# Antibody Fv designs against glutathione S-transferase

Target, glutathione S-transferase from Actinomycetota: MILHLAVRSDWEAARASGSYPWSTRGRTAEQEGYVHCSHEHQWRGVRDRFYADLSDDQLVLLVVDETKLSSPVVVEQLGGAPDAFPHIYGPLEISAVVEVRAVTRD

Starting Fv, numbered sequentially along each chain: VH: QVQLVQSGAEVKKPGASVKVSCKASGYTFTDYFLHWVRQAPGQGLEWMGYIHPHLGITKYNEKFKGKATMTSDTSASTAYMELSSLRSDDTAVYYCARTDWWWPGGEHYWGQGTTVTVSS VL: DIVMTQSPSTLSASVGDRVTITCKASQSILGFLAWYQQKPGKAPKLLISDASYLQSGVPSRFSGSGSGTEFTLTISSLQPDDFATYFCQQGLSVLLTFGQGTKLEIK

A model of the two together, with the target as the first chain:
Amino acid sequence: MILHLAVRSDWEAARASGSYPWSTRGRTAEQEGYVHCSHEHQWRGVRDRFYADLSDDQLVLLVVDETKLSSPVVVEQLGGAPDAFPHIYGPLEISAVVEVRAVTRD
Amino acid sequence: QVQLVQSGAEVKKPGASVKVSCKASGYTFTDYFLHWVRQAPGQGLEWMGYIHPHLGITKYNEKFKGKATMTSDTSASTAYMELSSLRSDDTAVYYCARTDWWWPGGEHYWGQGTTVTVSS
Amino acid sequence: DIVMTQSPSTLSASVGDRVTITCKASQSILGFLAWYQQKPGKAPKLLISDASYLQSGVPSRFSGSGSGTEFTLTISSLQPDDFATYFCQQGLSVLLTFGQGTKLEIK
């Protein structure tokens, strides 16, 4: 399982439309070249760096089953990132999201 | 030390093409986006697009689609930008740049620029 | 796309003056802003990253502030070497965008 941190309203729009086009905040998967994802220990750092102006109730964690993706997941350290992150090199199919987790303060 | 070293100045006639190179050193070439930025004489900086060398993924500013073609040779740690069907308004300095935004205080690196002059 | 609007476009000042250049983003970019100095015939030189992080070797008279949509570059006591063009750049989007530039001229 891998995680994708999403803006709640973007996820809700994607459920309605059948397509989730986003990657990191403000970037589409087409623009970035992949869907940026996280392992469990990584998503809070992404929240704190890229989503600091949004409250936790504006965010959701999408729990993605990699076996339901049509495209490969590559774990790689790109762009000066502090760690290697899982990247989906293709669409994040809505059917691959097996859980929508609330973002909570730890 | 991170360095981006670009090919030398070019003088071209209208209708020709030119290929500018940007050789990277001091870092893992495939780990970073490499951007191309143009600056016409007396003008500001204008983003042209990027290449992600790992998979050869490119994204162009709409203004430059059909004009610019970005490629890379990962074995030579070198990015290329080809400009086709040159016109006099393509006269500019062309930069490659690597920017790092993951960390506060991240470093940004620019090539020295390649002057392309298009004249009859 | 994130539009960066820089002001003023030209600024005339004297050695010793305090100068301020402003950059406004069309949407929040958090702290993802860089300031560059450029002299004729040279590549842009990074002065400040992440809105306020002064780069190594840049004189302490340069400072940056702001977050969200409004950002300021300040030179506290202008020196002869500071007459140049200054650009801001956002980095929240991988589709890079730059301010139009501010030409800082003597007098």

Every structure and binding outcome here was computed; nothing was measured.

## Design 1

VH W to P at position 102 (CDR-H3), with VL D to K at position 50 (CDR-L2), was predicted to be deleterious. The tryptophan had rested against target H36, F50, G80–P82 and F85, while the aspartate formed a salt bridge with target R49. No reliable complex emerged, plausibly because aromatic packing was removed and like charges were brought together.

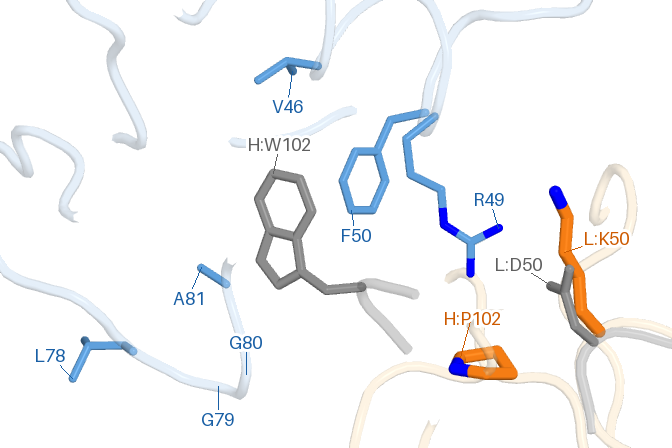
VH W to P at position 102 and VL D to K at position 50, overlaid on the earlier pose (old gray, new orange), near target R49 and F50 (blue). In every panel, a dashed line is a polar contact in that particular model; the description keeps to bonds found in a majority of the models.

## Design 2

In VL CDR-L3, L to N at position 92 and S to N at position 93 gave a predicted loss. Both original residues had only grazed target R27, and the leucine also F50. Such light contacts did not explain why the variant's placement became uncertain.

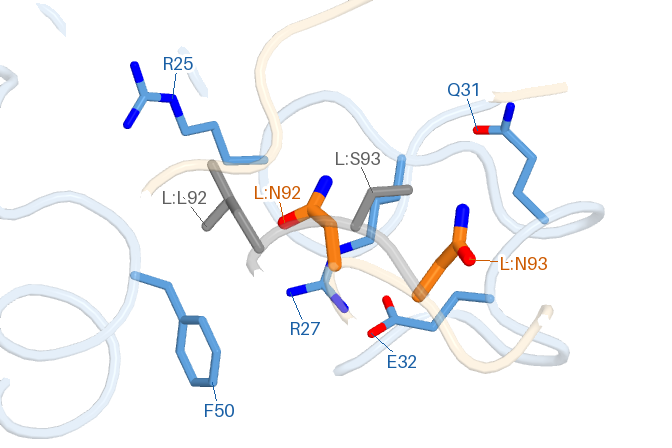
VL L to N at position 92 and S to N at position 93, near target R27 and F50.

## Design 3

With VH Y to F at position 32 (CDR-H1) and VL D to I at position 50, predicted affinity was lower. No dependable binding mode was found. Phenylalanine kept the ring that had met target G79, but isoleucine could not pair with target R49, making the lost charge a possible cause.

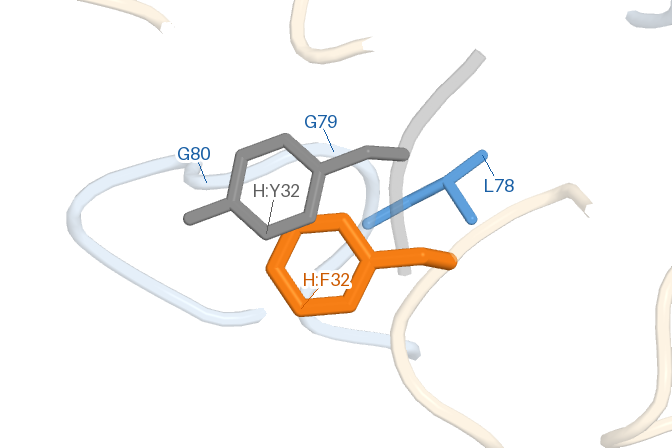
VH Y to F at position 32, beside target L78–G80.

## Design 4

VH L to V at position 55 (CDR-H2), VL D to P at position 50 and VL L to G at position 95 were predicted to be deleterious together. The original residues had engaged target Y89, R49 and Q31, respectively. Removing a charge and trimming both leucines may explain the uncertain pose.

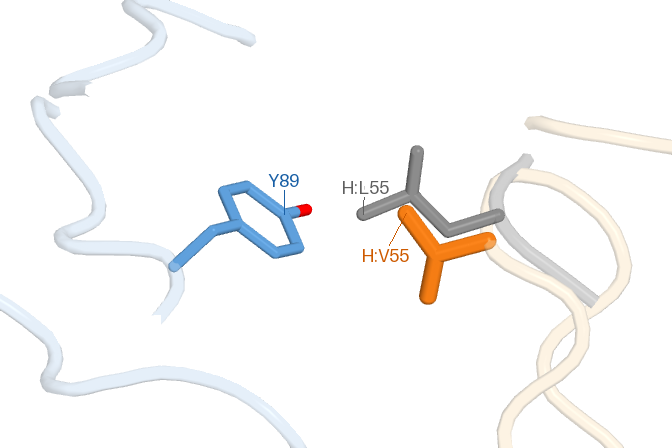
VH L to V at position 55, beside target Y89.

## Design 5

VH L to Y at position 55 and VL L to S at position 92 brought a predicted loss. The leucines had lain against target Y89 and brushed target R27 and F50, respectively. Tyrosine may have been too bulky, though the model was too uncertain to tell.

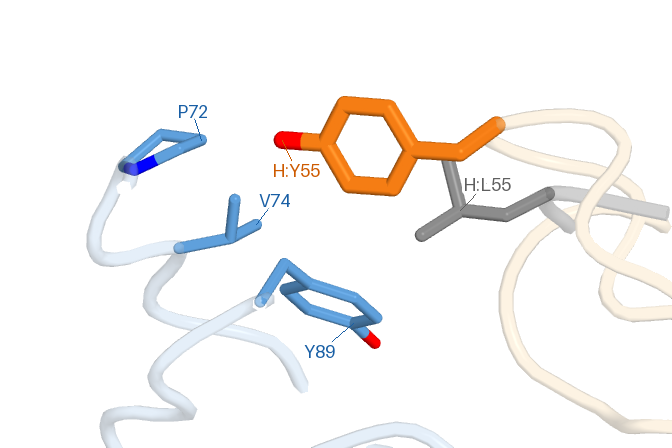
VH L to Y at position 55, near target V74 and Y89.

## Design 6

Three VH replacements, D to L at position 31, Y to H at position 32 and L to I at position 55, produced a large predicted gain and became the current lead. VH L31 kept a backbone hydrogen bond to target G79, and VH H32 still lay against that glycine. VH I55 reached target V74 as well as Y89, a suitable setting for a branched hydrophobic side chain.

The Fv also shifted. VH W101 and W102 lost their backbone hydrogen bonds to target R49, while VL F32, G91 and L92 engaged target R27. No single replacement could be credited.

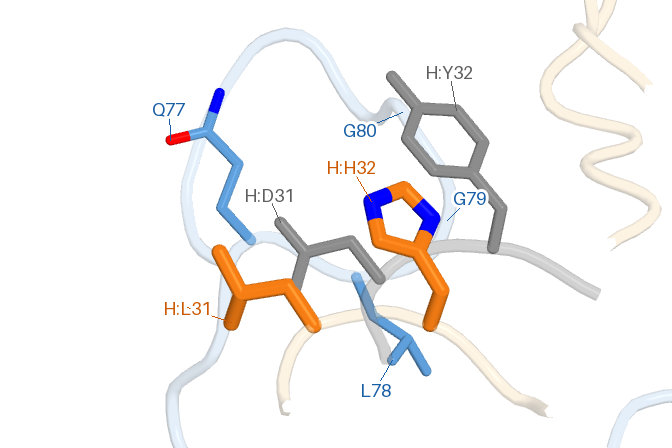
VH D to L at position 31 and Y to H at position 32, along target Q77–G80.

## Design 7

The modelled interface deteriorated sharply with VH F to P at position 33 and VL V to G at position 94. The phenylalanine had covered target G33, Y34 and L78; the valine had contacted target E32 and bonded backbone to backbone with Q31. Lost packing and altered loop flexibility could explain why no convincing pose remained.

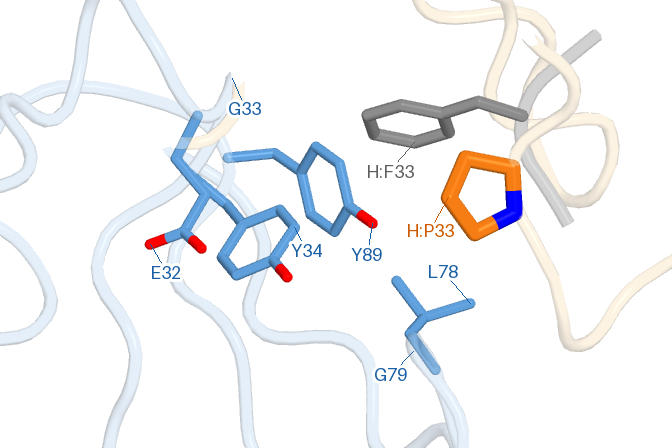
VH F to P at position 33, near target Y34 and L78.

## Design 8

VH W to F at position 101, VH W to K at position 103 and VL S to I at position 93 caused a large predicted loss. The tryptophans had made only glancing contacts, and the serine had met target Q31. In a shifted pose, the lysine paired with target E30 and the isoleucine met target E93. This apparently did not compensate for lost contacts with target G79 and E76.

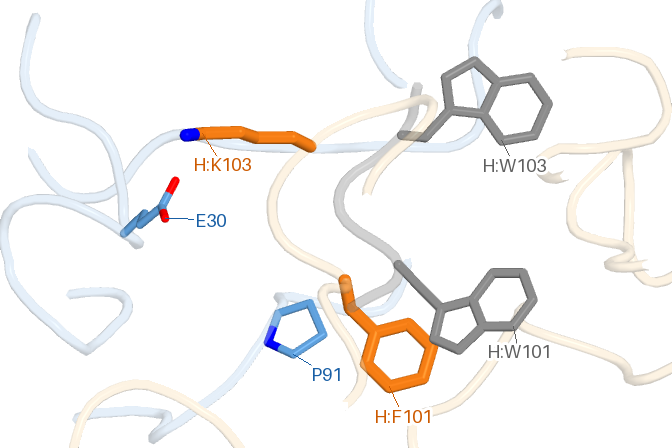
VH W to F at position 101 and W to K at position 103 near target E30 and P91, with the old binder overlaid on the new pose.

## Design 9

An Fv carrying VH H to N at position 54 and VL L to F at position 92 was predicted to bind more tightly and became the current lead. Asparagine preserved the hydrogen bond to target E76. Phenylalanine spread across target G26 as well as R27, although the backbone bonds from VL positions 91 and 92 to R27 disappeared. A flat ring may suit the exposed backbone at a glycine.

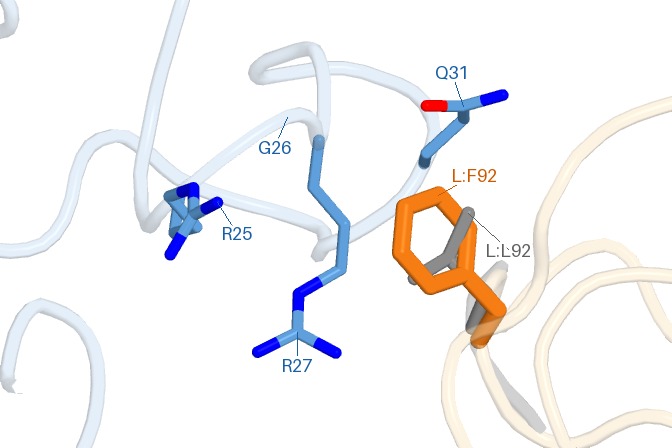
VL L to F at position 92, beside target G26 and R27.

## Design 10

Predicted affinity was much lower after VH P to I at position 104, VL F to Y at position 92 and VL S to T at position 93. The proline had skimmed target R49, while the VL pair had rested on target G26, R27 and Q31. Crowding in CDR-L3 was possible, but no trustworthy structure supported it.

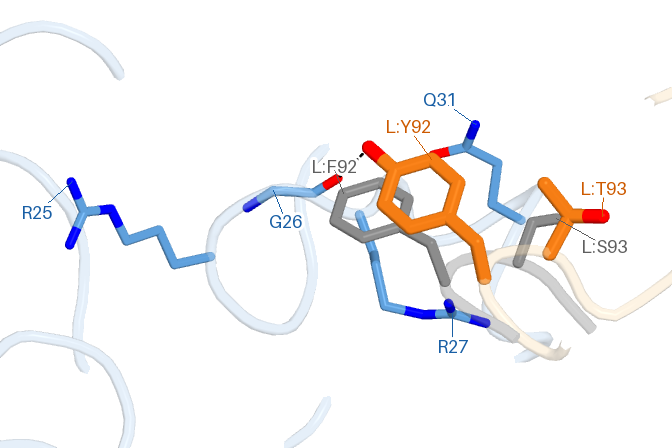
VL F to Y at position 92 and S to T at position 93, near target G26, R27 and Q31.

## Design 11

In VH, H to Y at position 52 and N to R at position 54 were predicted to be strongly deleterious. Both original residues had hydrogen-bonded to target E76, and the histidine also to Y89. The variant could not be placed reliably, perhaps because larger side chains disrupted this compact network.

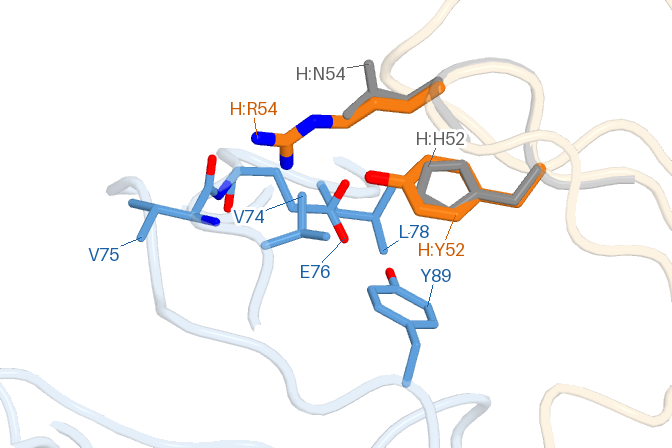
VH H to Y at position 52 and N to R at position 54, overlaid on the earlier pose near target E76 and Y89.

## Design 12

VH H to N at position 52 and VL F to L at position 92 led to a large predicted loss. Asparagine scarcely reached target Y89 and lacked histidine's hydrogen bonds. Leucine regained a backbone bond to target R27 but lost the ring's packing, and neighbouring VL contacts with target Q31 disappeared.

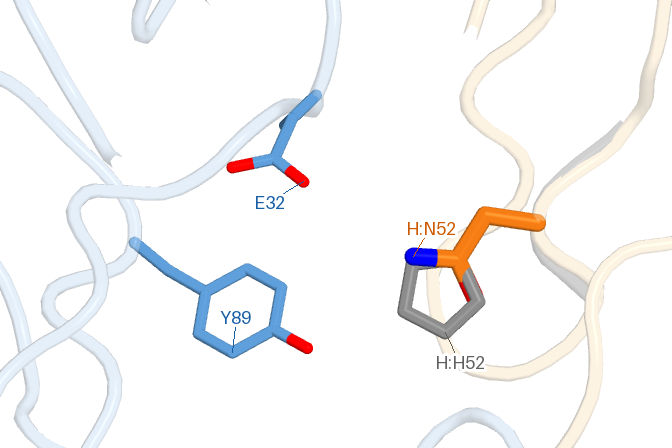
VH H to N at position 52 near target E32 and Y89, with the old binder overlaid on the new pose.

## Design 13

With VH H to N at position 32 and VL Q to S at position 27 (CDR-L1), the Fv was predicted to bind far more weakly. Histidine's packing against target G79 gave way to faint contacts, and serine lost glutamine's marginal contact with target Q31. A ring may cover the glycine-rich loop better than a small amide.

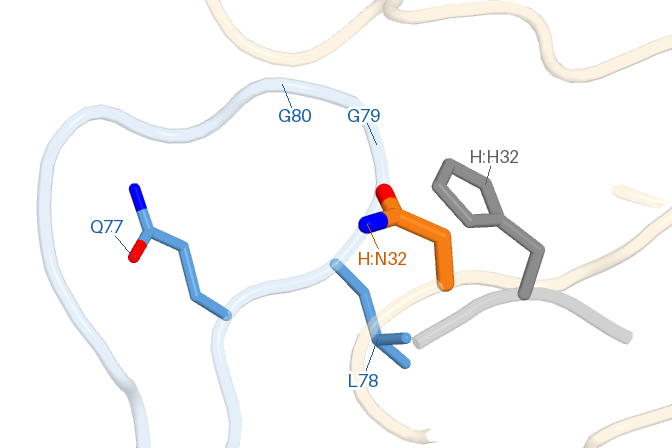
VH H to N at position 32, beside target L78–G80.

## Design 14

VH N to R at position 54 and VL F to L at position 92 lowered predicted affinity. Arginine formed a salt bridge with target E76, where asparagine had hydrogen-bonded, and also bonded to the target V75 backbone. Backbone bonds to target R27 returned, but leucine left target G26 uncovered. The added polar contacts apparently did not offset lost packing or the cost of confining arginine.

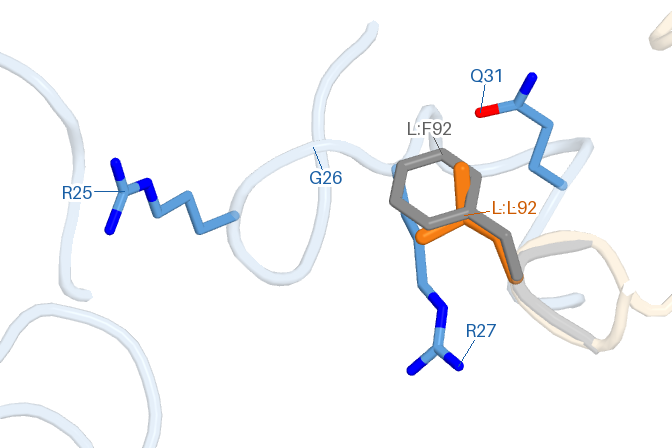
VL F to L at position 92, beside target G26 and R27.

## Design 15

VH F to L at position 33 and VL Q to L at position 27 made the modelled interface deteriorate markedly. The VH ring had packed against target Y34 and L78, whereas leucine only grazed L78. VL L27 found no stable partner. The Fv shifted and lost packing at target G79, G26 and R27, suggesting that the ring helped set its orientation.

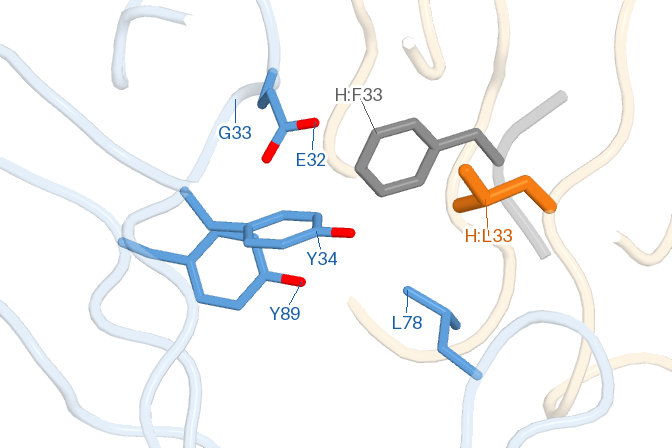
VH F to L at position 33, near target Y34 and L78.

## Design 16

VH H to K at position 52 with VL F to L at position 92 was predicted to be strongly deleterious. Lysine formed a salt bridge with target E76 and lay along L78 and Y89, but lacked histidine's hydrogen bond to Y89. Leucine again gave up target G26. The loss exceeded that of design 14, hinting that position 52 was less tolerant than 54.

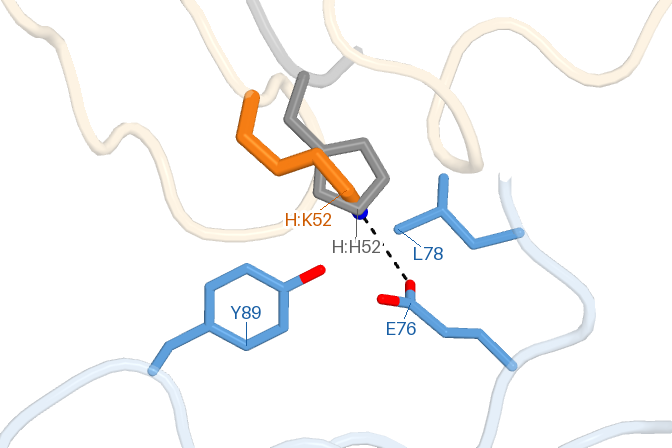
VH H to K at position 52, among target E76, L78 and Y89.

## Design 17

In VH CDR-H3, P to G at position 104 and G to P at position 105 improved the modelled interface, and this became the current lead. Before and after, position 104 only brushed target R49 and position 105 had no steady contact. However, VH W102 gained packing against target R27, and VH W103 against target H36 and G80, while VL F32 left R27. Moving the rigid proline probably reshaped the loop and seated the tryptophans better.

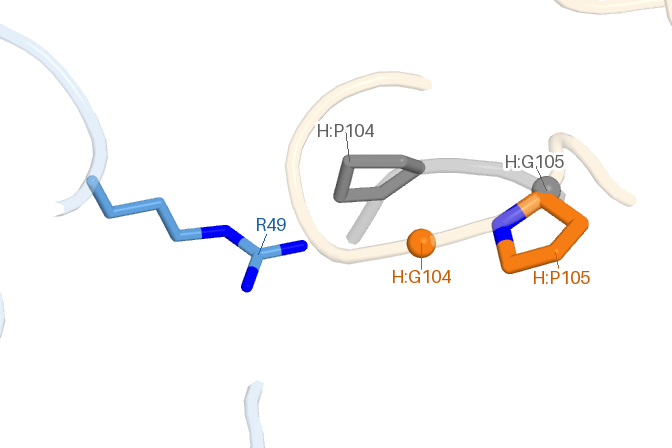
VH P to G at position 104 and G to P at position 105, with target R49.

## Design 18

VH H to L at position 32 and VL S to T at position 93 resulted in a large predicted loss. The original residues had sat against target G79 and Q31, respectively. Branched side chains may have fitted these sites poorly, but the pose was too uncertain to assign a cause.

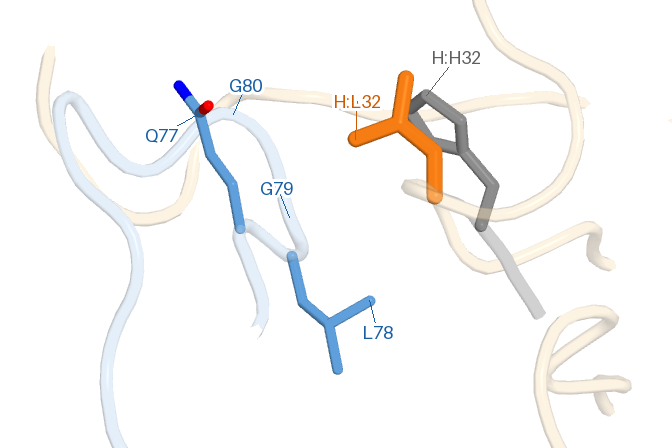
VH H to L at position 32, along target Q77–G80.

## The best design and what the target wants

Design 17, which also carried the replacements from designs 6 and 9, was best overall, with a confidently modelled interface and much higher predicted affinity than the start: VH: QVQLVQSGAEVKKPGASVKVSCKASGYTFTLHFLHWVRQAPGQGLEWMGYIHPNIGITKYNEKFKGKATMTSDTSASTAYMELSSLRSDDTAVYYCARTDWWWGPGEHYWGQGTTVTVSS VL: DIVMTQSPSTLSASVGDRVTITCKASQSILGFLAWYQQKPGKAPKLLISDASYLQSGVPSRFSGSGSGTEFTLTISSLQPDDFATYFCQQGFSVLLTFGQGTKLEIK

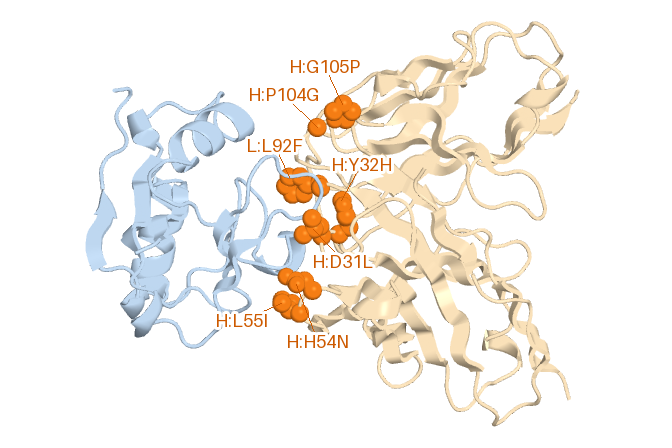
The final complex, with the target pale blue, the binder pale orange and side chains differing from the start as orange spheres.

The predictions favored rings at several sites: VH H32 against target G79, VH F33 against target Y34 and L78, and VL F92 across target G26 and R27. VH W102 lay against target R27, E32 and F50, and VH W103 occupied the patch formed by target H36, R49, F50, G80–P82 and F85, apparently helped by the following glycine and proline.

In CDR-H2, they favored compact hydrogen-bonding residues, VH H52 and N54, facing target E76, with hydrophobic VH I55 and I57 at target Y89. VH K59 paired with target E30, VL S93, V94 and L95 lined target E30–E32, and the VH L31 backbone bonded to target G79.

They disfavored removing the rings at VH 32, 33 and 52 or VL 92, replacing VL S93, and introducing long cations opposite target E76, even when salt bridges formed. Replacing VL D50 also accompanied predicted losses, though only in the starting design was it tried. Because replacements always came in groups, each single-position preference remained an inference.